# Designing a minibinder against a TetR domain protein

The target is the transcriptional regulator TetR C-terminal Firmicutes type domain-containing protein from Latilactobacillus fuchuensis.

Target sequence: MVQPQVTKYYMGMALMTALSRQRKSKLTVTAFLKEAEICRTTFYNHFPDGICGLYRWLLEDRVLKEARETFEVGQWQAGCQVIIDFIASNATVCLNLYRFSDETERRRFFKRFAMDILDSFLLQHREQLTQTERDCFIDFYSDALIGQLEHWFESGLKLPKEQLNERVTFNLVHLQQLLAVNQ

Starting binder: MTPDDREFLLAMLRFFPPPFTQDELRELLRMHRRALRRHGRMSEADAREPISREALAEVMDEVRRERRAR

A model of the two together, with the target as the first chain:
């Protein structure tokens, strides 16, 4: 439906605009709706989970769709680059979203990113790993990737994006090379 | 189209991947103008400024050219 999708895009852009400047306190739903001139009933009809639902849709389903499509065809390095570039280019927005989310929501977003990378890698290399190895791989590296992302955000995104990308992909690049040699 | 209108549309088109039709962009711009009016940040004259098909096409073409550039 064209009209409902347009309304969601407006709400998404209004949220990005509100978060693109330094904010001293969490953006409340009331303040957001006033700034965007959106009626409360209309907002909750589109996003029953409130602002969390809005930024989930905005980031995961709309803005980062290119990265997800890239991951889905096994191009895990390119997908990782798209996400890291997005965060670095939108640092103020991403830091505001981080600071205003609770710990569970933060970890959910980072887990989604970590799993996208790992699932994409496994599309290319599943047959070179046993099921036990794949399970250990996912268990260990998802926690490691989440930790790297949490550290980056807690530092205020100060680490240059190229160095973060190296930290995120380093072990996967070496594993990929080892698997290619043993083919 | 006012400079504020243009800034909003460029931000939309740069941030969200295509496609957007001209009718969708016109609707988005009207929502933006209403918010600015309610907050006293847009004059009535600016809120009534026509949103021409040609002005929208120029903004859309600018973003298309940006996306084609390396």
């Amino acid at each position: 439906m064209v009209q409902p999708q347009v309304t969601k895009y407006y709400m998404g852009m209004a949220l990005m605009t509100a978060l693109s400047r330094q904010r001293k306190s969490k953006l409340t739903v009331t303040a957001f709706l006033k700034e965007a001139e959106i009626c409360r009933t209309t907002f909750y009809n589109h996003f029953p989970d409130g602002i969390c639902g809005l930024y989930r849709w905005l980031l995961e389903d709309r803005v980062l769709k290119e990265a997800r499509e890239t991951f889905e065809v096994g191009q895990w390095q390119a997908g990782c680059q798209v996400i890291i570039d997005f965060i670095a280019s939108n640092a103020t927005v991403c830091l505001n979203l981080y600071r205003f989310s609770d710990e569970t929501e933060r970890r959910r977003f980072f887990k989604r990113f970590a799993m996208d990378i790992l699932d994409s890698f496994l599309l290319q290399h599943r047959e070179q790993l046993t099921q036990t190895e794949r399970d250990c791989f996912i268990d260990f590296y998802s926690d490691a990737l989440i930790g790297q992302l949490e550290h980056w955000f807690e530092s205020g995104l100060k680490l240059p994006k190229e160095q973060l990308n190296e930290r995120v992909t380093f072990n996967l690049v070496h594993l990929q090379q080892l698997l290619a040699v043993n083919q | 189209m006012t400079p504020d209108d243009r800034e909003f549309l460029l931000a939309m088109l740069r941030f969200f991947p295509p496609p957007f039709t001209q009718d969708e962009l016109r609707e988005l711009l009207r929502m933006h103008r209403r918010a600015l009016r309610r907050h006293g940040r847009m004059s009535e004259a600016d809120a009534r400024e026509p949103i021409s098909r040609e002005a929208l096409a120029e903004v859309m073409d600018e973003v298309r050219r940006e996306r084609r550039a390396r």

Every structure and outcome here is a computational prediction rather than a measurement.

## Step 1: p.Phe15Glu, p.Phe20Lys, p.Ala35Met, p.Arg38Val

Problem: How do these four substitutions affect the starting binder?

Solution: The predicted effect is strongly negative, and no reliable pose emerges. Binder Phe15, in helix 1, originally rests against target Met13, Met16, Leu58, Val63 and Phe86, while loop residue Phe20 meets target Tyr9. Placing charges against these hydrophobic surfaces is a plausible cause. The starting design remains the running best.

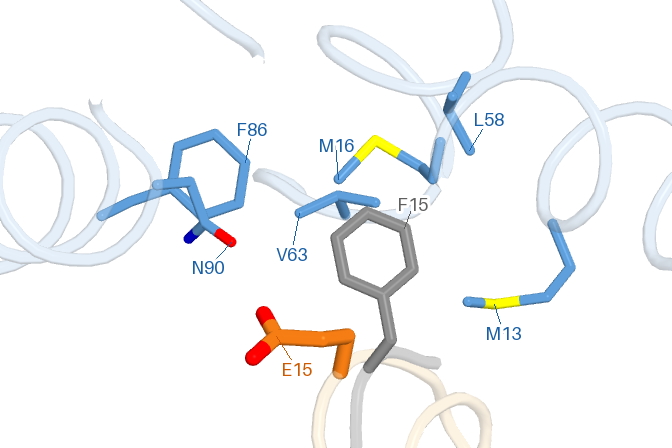
p.Phe15Glu overlaid on the earlier pose near target Met13, Leu58 and Phe86, with the old side chain gray, the new one orange and target residues blue. Here and below, any dashes link polar atoms that lie close in one sampled model; only those that persist from model to model count as bonds in the text.

## Step 2: p.Phe16Tyr, p.Glu27Gln

Problem: What follows from adding a hydroxyl in the loop and removing a charge from helix 2?

Solution: The predicted effect is positive, and both substitutions enter the running best. Binder Tyr16 keeps phenylalanine's packing against target Tyr9, Met13, Leu58 and Arg62, adding hydrogen bonds to the backbone of the first two. Binder Gln27 stays against target Val6 and bonds to the backbone of target Gln3. Either could explain the gain.

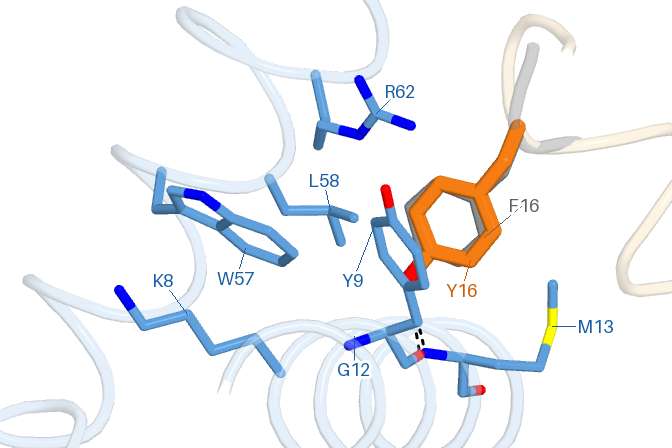
p.Phe16Tyr beside target Tyr9, Met13, Leu58 and Arg62.

## Step 3: p.Tyr16Asn, p.Phe20Tyr, p.His32Arg, p.Arg38Ile

Problem: How does the running best respond to these loop and helix 2 substitutions?

Solution: With a strongly negative predicted effect, the set is discarded. The pose becomes uncertain. Asparagine at binder position 16 can form hydrogen bonds but probably cannot replace the ring's packing, and Ile38 cannot keep arginine's salt bridge to target Glu37.

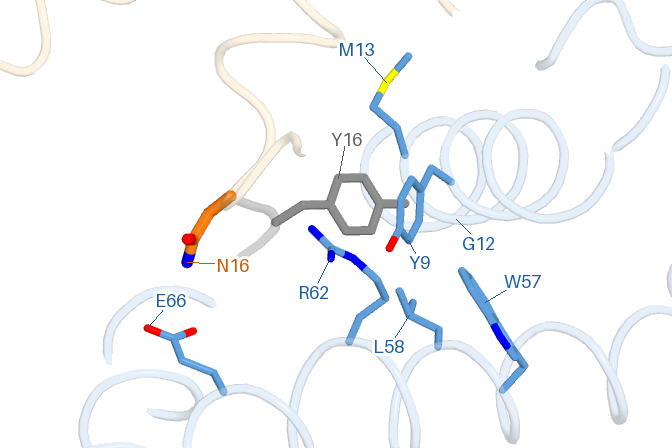
p.Tyr16Asn with target Tyr9, Met13 and Leu58.

## Step 4: p.Ala35Leu, p.Arg38Pro

Problem: What do leucine and proline do late in helix 2?

Solution: Their predicted effect is strongly negative, so neither stays. Both binder positions previously touch target Glu37; now Leu35 meets target Tyr10 and Pro38 has no stable partner. Proline lacks a backbone amide hydrogen and may distort the helix.

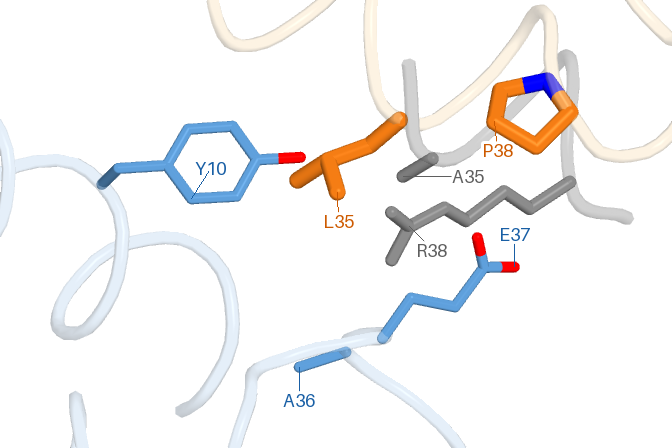
p.Ala35Leu and p.Arg38Pro near target Tyr10 and Glu37.

## Step 5: p.Gln27Glu, p.Arg38Lys

Problem: What happens when helix 2 regains glutamate and trades arginine for lysine?

Solution: The predicted effect is neutral, leaving the running best unchanged. Binder position 27 loses its hydrogen bond to target Gln3, and Lys38 touches target Glu37 without a salt bridge. Both interactions appear dispensable, which points toward binder Tyr16 as the source of the step 2 gain.

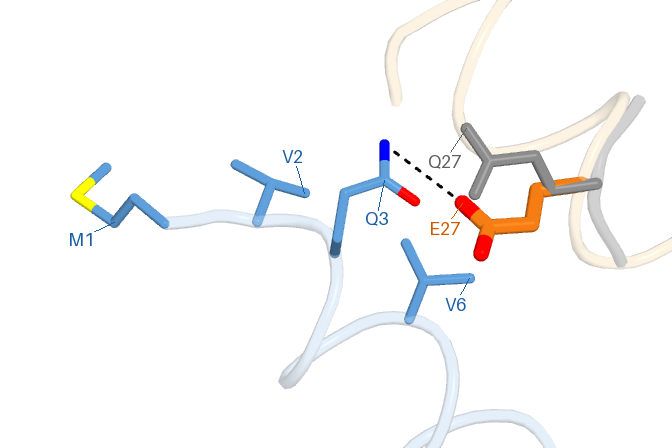
p.Gln27Glu beside target Gln3 and Val6.

## Step 6: p.Phe8Tyr, p.Phe15Leu, p.Tyr16Gly, p.Glu24Phe

Problem: How does this rearrangement of aromatic residues fare?

Solution: The predicted effect is strongly negative, and the variant is dropped. It has no dependable pose. Glycine removes the whole side chain at binder position 16 while its neighbour shrinks, plausibly leaving the surface around target Met13 and Leu58 poorly covered.

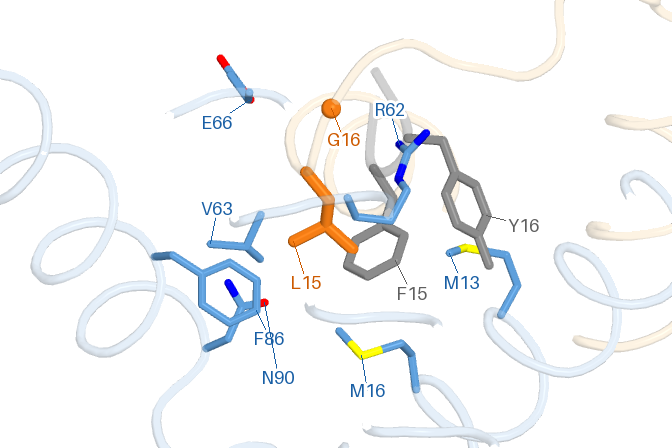
p.Phe15Leu and p.Tyr16Gly near target Met13, Met16 and Phe86.

## Step 7: p.Phe8Tyr, p.Ala11Pro, p.Gln27Ser, p.Ala35Pro

Problem: What results from two substitutions in each of helices 1 and 2?

Solution: The running best stands, as the predicted effect is strongly negative. Binder position 8 shifts from target Tyr10 to Met13, binder Met12 loses target Tyr9, and Ser27 only grazes target Gln3 and Val6. The prolines retain alanine's contacts but may strain both helices.

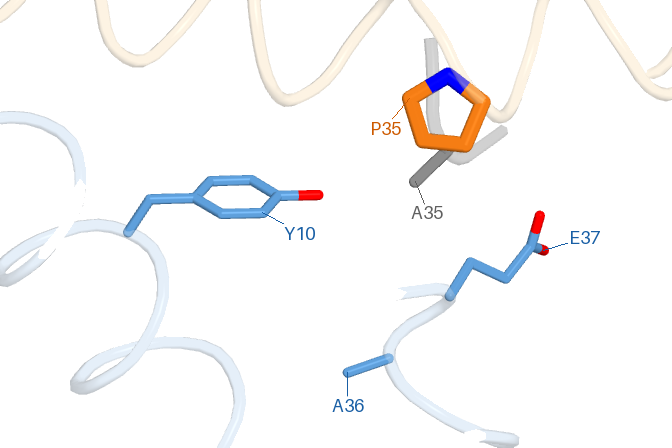
p.Ala35Pro near target Ala36 and Glu37.

## Step 8: p.Ala11Leu, p.Met31Gln

Problem: What if helix 1 gains bulk and helix 2 gains polarity?

Solution: The predicted effect is strongly negative; both are rejected. The binder can no longer be placed with confidence. Its Met31 normally lies against target Thr7 and Tyr10, which glutamine may suit less well. Alternatively, leucine may crowd the spot where binder Ala11 just brushes target Met13.

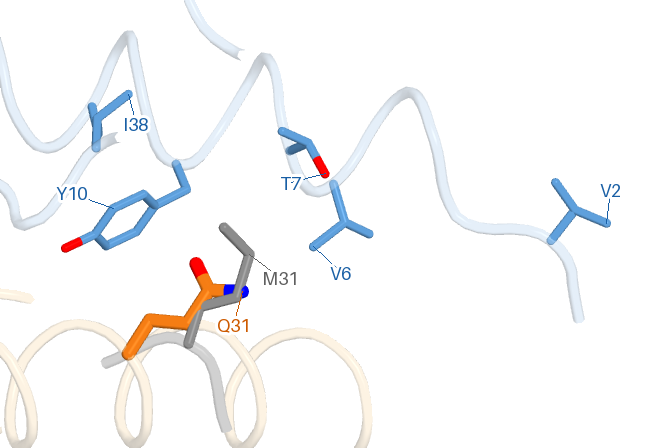
p.Met31Gln beside target Thr7 and Tyr10.

## Step 9: p.Phe15Trp, p.Gln27Thr, p.Arg38Lys, p.His39Val

Problem: How does a larger ring in helix 1 fare alongside three helix 2 substitutions?

Solution: A strongly negative predicted effect rules this set out. Binder Trp15 gains contact with target Arg62 but loses Met13 and Val63, suggesting that the larger ring sits differently. Binder Val39 cannot make histidine's hydrogen bond to target Glu37, and binder Met31 loses target Thr7.

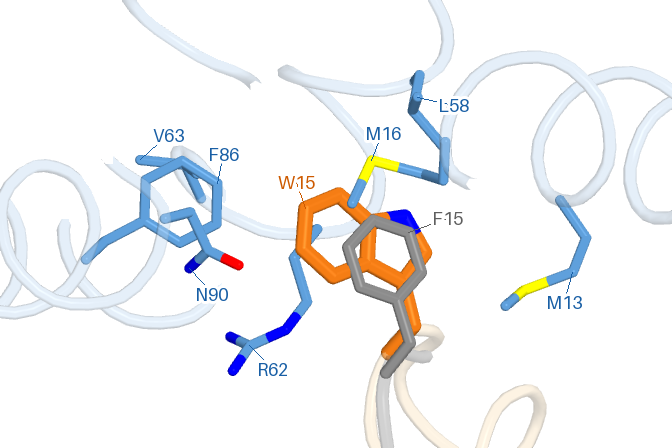
p.Phe15Trp among target Met16, Leu58, Arg62 and Phe86.

## Step 10: p.Phe15Ile, p.Phe20Tyr

Problem: What comes of replacing these two phenylalanines?

Solution: The predicted effect is strongly negative, so both phenylalanines stay. Binder Ile15 reaches target Met13 and Met16 but no longer Leu58, Val63 or Phe86. Binder Tyr20 still meets target Tyr9, while Tyr16 loses its hydrogen bond to that residue. Isoleucine's shorter, branched shape may fit poorly, though the substitutions are not tested separately.

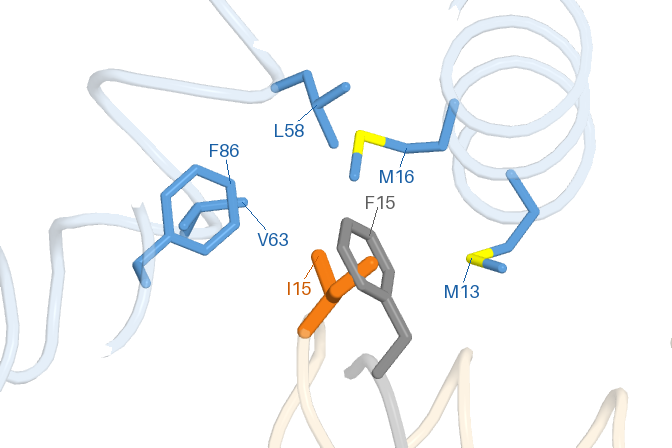
p.Phe15Ile with target Met13, Met16, Leu58 and Phe86.

## Step 11: p.Ala11Met, p.Phe15Tyr, p.Pro17Tyr, p.Phe20Tyr

Problem: What do a methionine and three tyrosines do to helix 1 and the loop?

Solution: Together their predicted effect is strongly negative, and none is kept. No trustworthy pose is found. A hydroxyl at binder position 15 may suit the hydrophobic patch poorly, and replacing binder Pro17, which rests on target Arg62, with a bulky ring could crowd the loop.

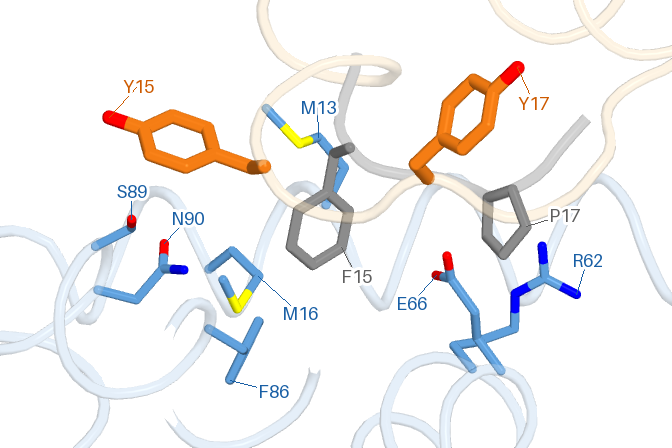
p.Phe15Tyr and p.Pro17Tyr near target Met16, Arg62 and Phe86.

## Step 12: p.Ala11Glu, p.Phe20Leu, p.Leu28Lys, p.Ala35Asp

Problem: How does the binder respond to three new charges and a loop leucine?

Solution: The predicted effect is strongly negative, and the running best holds. The binding pose is unresolved. Lysine replaces binder Leu28, a hydrophobic partner of target Val6, Tyr9 and Tyr10, while aspartate at binder position 35 could repel target Glu37.

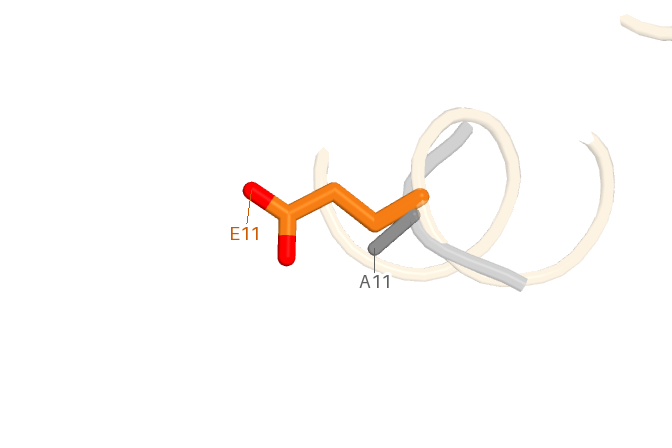
p.Ala11Glu overlaid on the earlier pose, with no target residue close enough to draw.

## Step 13: p.Tyr16Phe, p.Ala35Asn

Problem: What happens when the loop's phenylalanine returns alongside a helix 2 asparagine?

Solution: The predicted effect is negative, so the pair is set aside. Binder Phe16 still packs against target Tyr9, Met13 and Leu58 but loses the backbone hydrogen bonds. Binder Asn35 touches target Glu37 as alanine does. This supports a role for the tyrosine hydroxyl without isolating it.

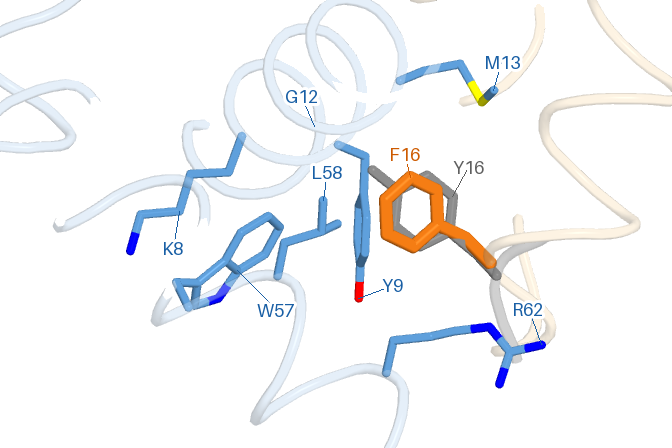
p.Tyr16Phe beside target Tyr9, Gly12, Met13 and Leu58.

## Step 14: p.Met12Trp, p.Tyr16Met, p.Arg38Tyr, p.His39Lys

Problem: How do these four substitutions across helix 1, the loop and helix 2 fare?

Solution: None survives, the predicted effect being strongly negative. Binder Trp12 retains target Tyr9 and Met13, but the binder's Met16 loses both and its Phe15 loses Met13. Binder Tyr38 leaves target Glu37. The bulky tryptophan may be displacing its neighbours.

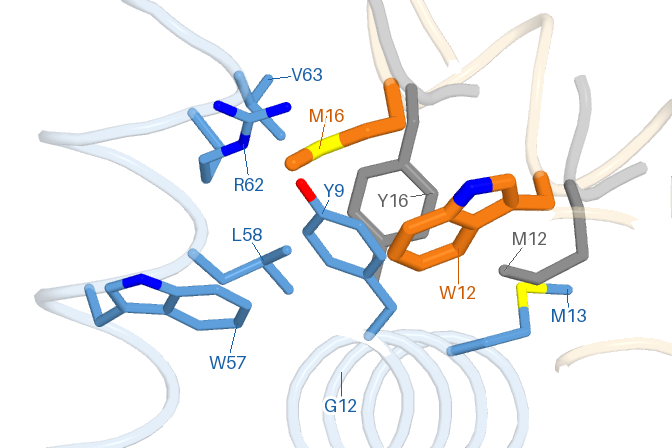
p.Tyr16Met and p.Met12Trp near target Tyr9, Met13 and Leu58.

## Step 15: p.Phe8Met, p.Phe20Met

Problem: What is the effect of exchanging two rings for flexible methionines?

Solution: The predicted effect is strongly negative, and the rings remain. Binder position 8 moves from target Tyr10 to Met13, while Met20 still touches target Tyr9. These modest contact changes do not explain so large a decline, though aromatic packing against the tyrosines may matter.

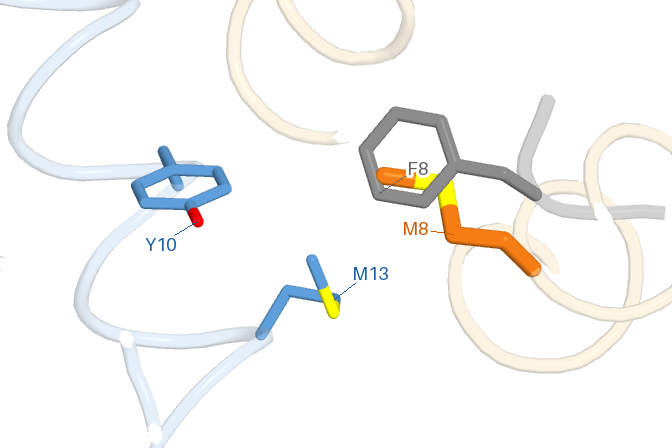
p.Phe8Met near target Tyr10 and Met13.

## Step 16: p.Met12Gln, p.Pro17Ala, p.Gln27Trp, p.Leu28Val

Problem: What follows from this mix of changes in polarity and size?

Solution: The set has a strongly negative predicted effect and is abandoned. No convincing pose remains. Glutamine makes binder position 12 polar against target Tyr9 and Met13, and Val28 may be too short to span target Val6, Tyr9 and Tyr10.

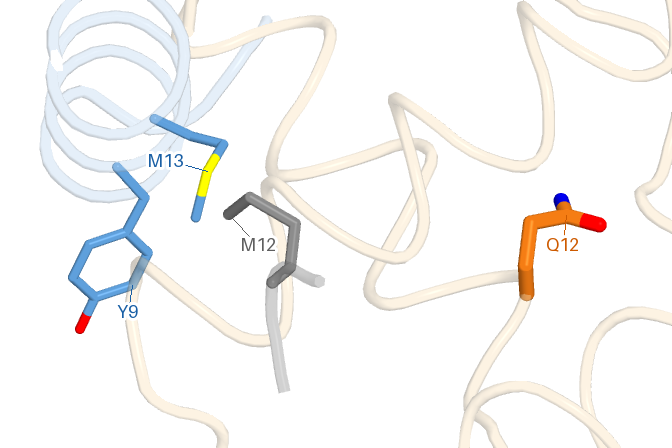
p.Met12Gln overlaid on the earlier pose beside target Tyr9 and Met13.

## Step 17: p.Phe15Leu, p.Tyr16Met, p.Pro17Arg, p.Arg38Gln

Problem: What if three consecutive residues change along with position 38?

Solution: The predicted effect is about neutral, so the running best is retained. Binder Leu15 keeps only target Met16 and Phe86, and the binder's Met16 packs without tyrosine's hydrogen bonds. Binder Arg17, however, forms a salt bridge with target Glu66, which may offset those losses. The two rings are therefore not indispensable in every setting.

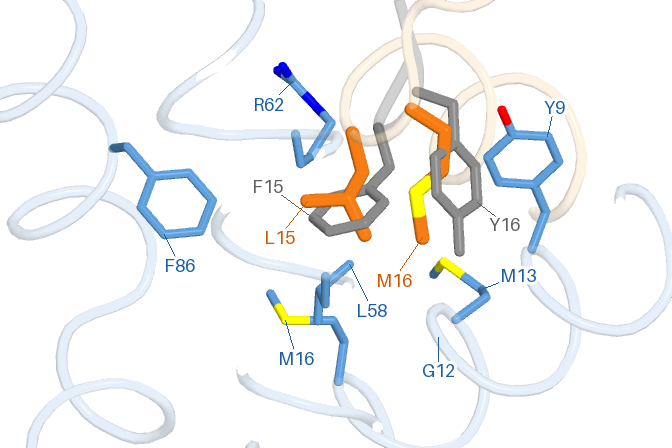
p.Tyr16Met and p.Phe15Leu among target Tyr9, Met16, Leu58 and Phe86.

## Step 18: p.Pro17Arg, p.Pro18Lys, p.His39Asn, p.Arg48Thr

Problem: How do two basic loop residues fare with substitutions in helices 2 and 3?

Solution: The predicted effect is positive, and all four join the running best. Binder Arg17 trades proline's contact with target Arg62 for a salt bridge to Glu66, and Lys18 newly packs against target Tyr9. Binder Asn39 touches target Glu37 without histidine's hydrogen bond; position 48 remains without a steady partner. The loop contacts are the likeliest, though unproven, source of the gain.

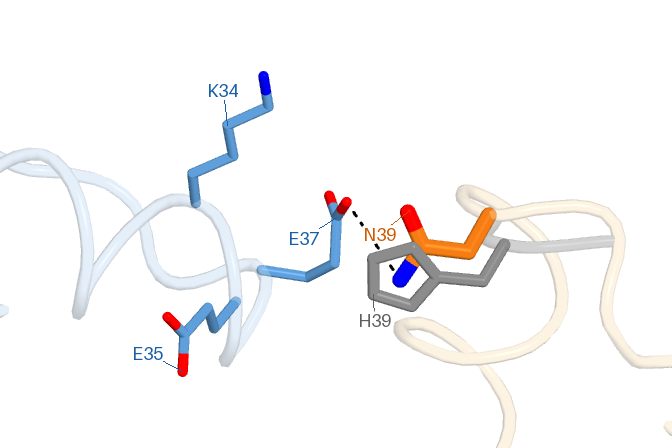
p.His39Asn near target Lys34, Glu35 and Glu37.

## What this target wants from a binder

The best design combines the substitutions from steps 2 and 18. Relative to the start, their predicted effect is strongly positive, and the interface is modelled with confidence.

Final binder: MTPDDREFLLAMLRFYRKPFTQDELRQLLRMHRRALRRNGRMSEADATEPISREALAEVMDEVRRERRAR

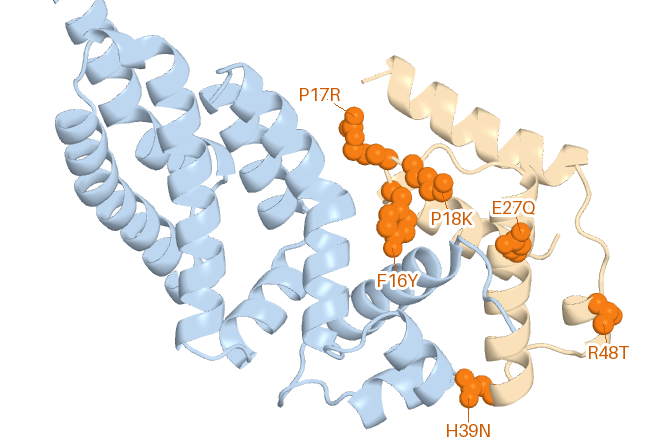
The final complex, with the target pale blue, the binder pale orange and side chains that differ from the start as orange spheres.

The predictions favor a hydrophobic centre: binder Phe15 against target Met13, Met16, Leu58 and Phe86, beside a Tyr16 that both packs and hydrogen bonds to the target backbone. They also favor keeping binder Phe8, Met12, Phe20, Leu28 and Met31 as nonpolar cover for target Val6, Tyr9, Tyr10 and Met13. In the loop, the preferred design pairs Arg17 with target Glu66 and lays Lys18 against target Tyr9. Hydrogen bonds and salt bridges from binder positions 27, 38 and 39 appear optional.

The predictions disfavor prolines within helices, charged or polar replacements at the hydrophobic contacts, and very small residues at binder position 16. Because every step changes several residues, these preferences are inferences from combinations.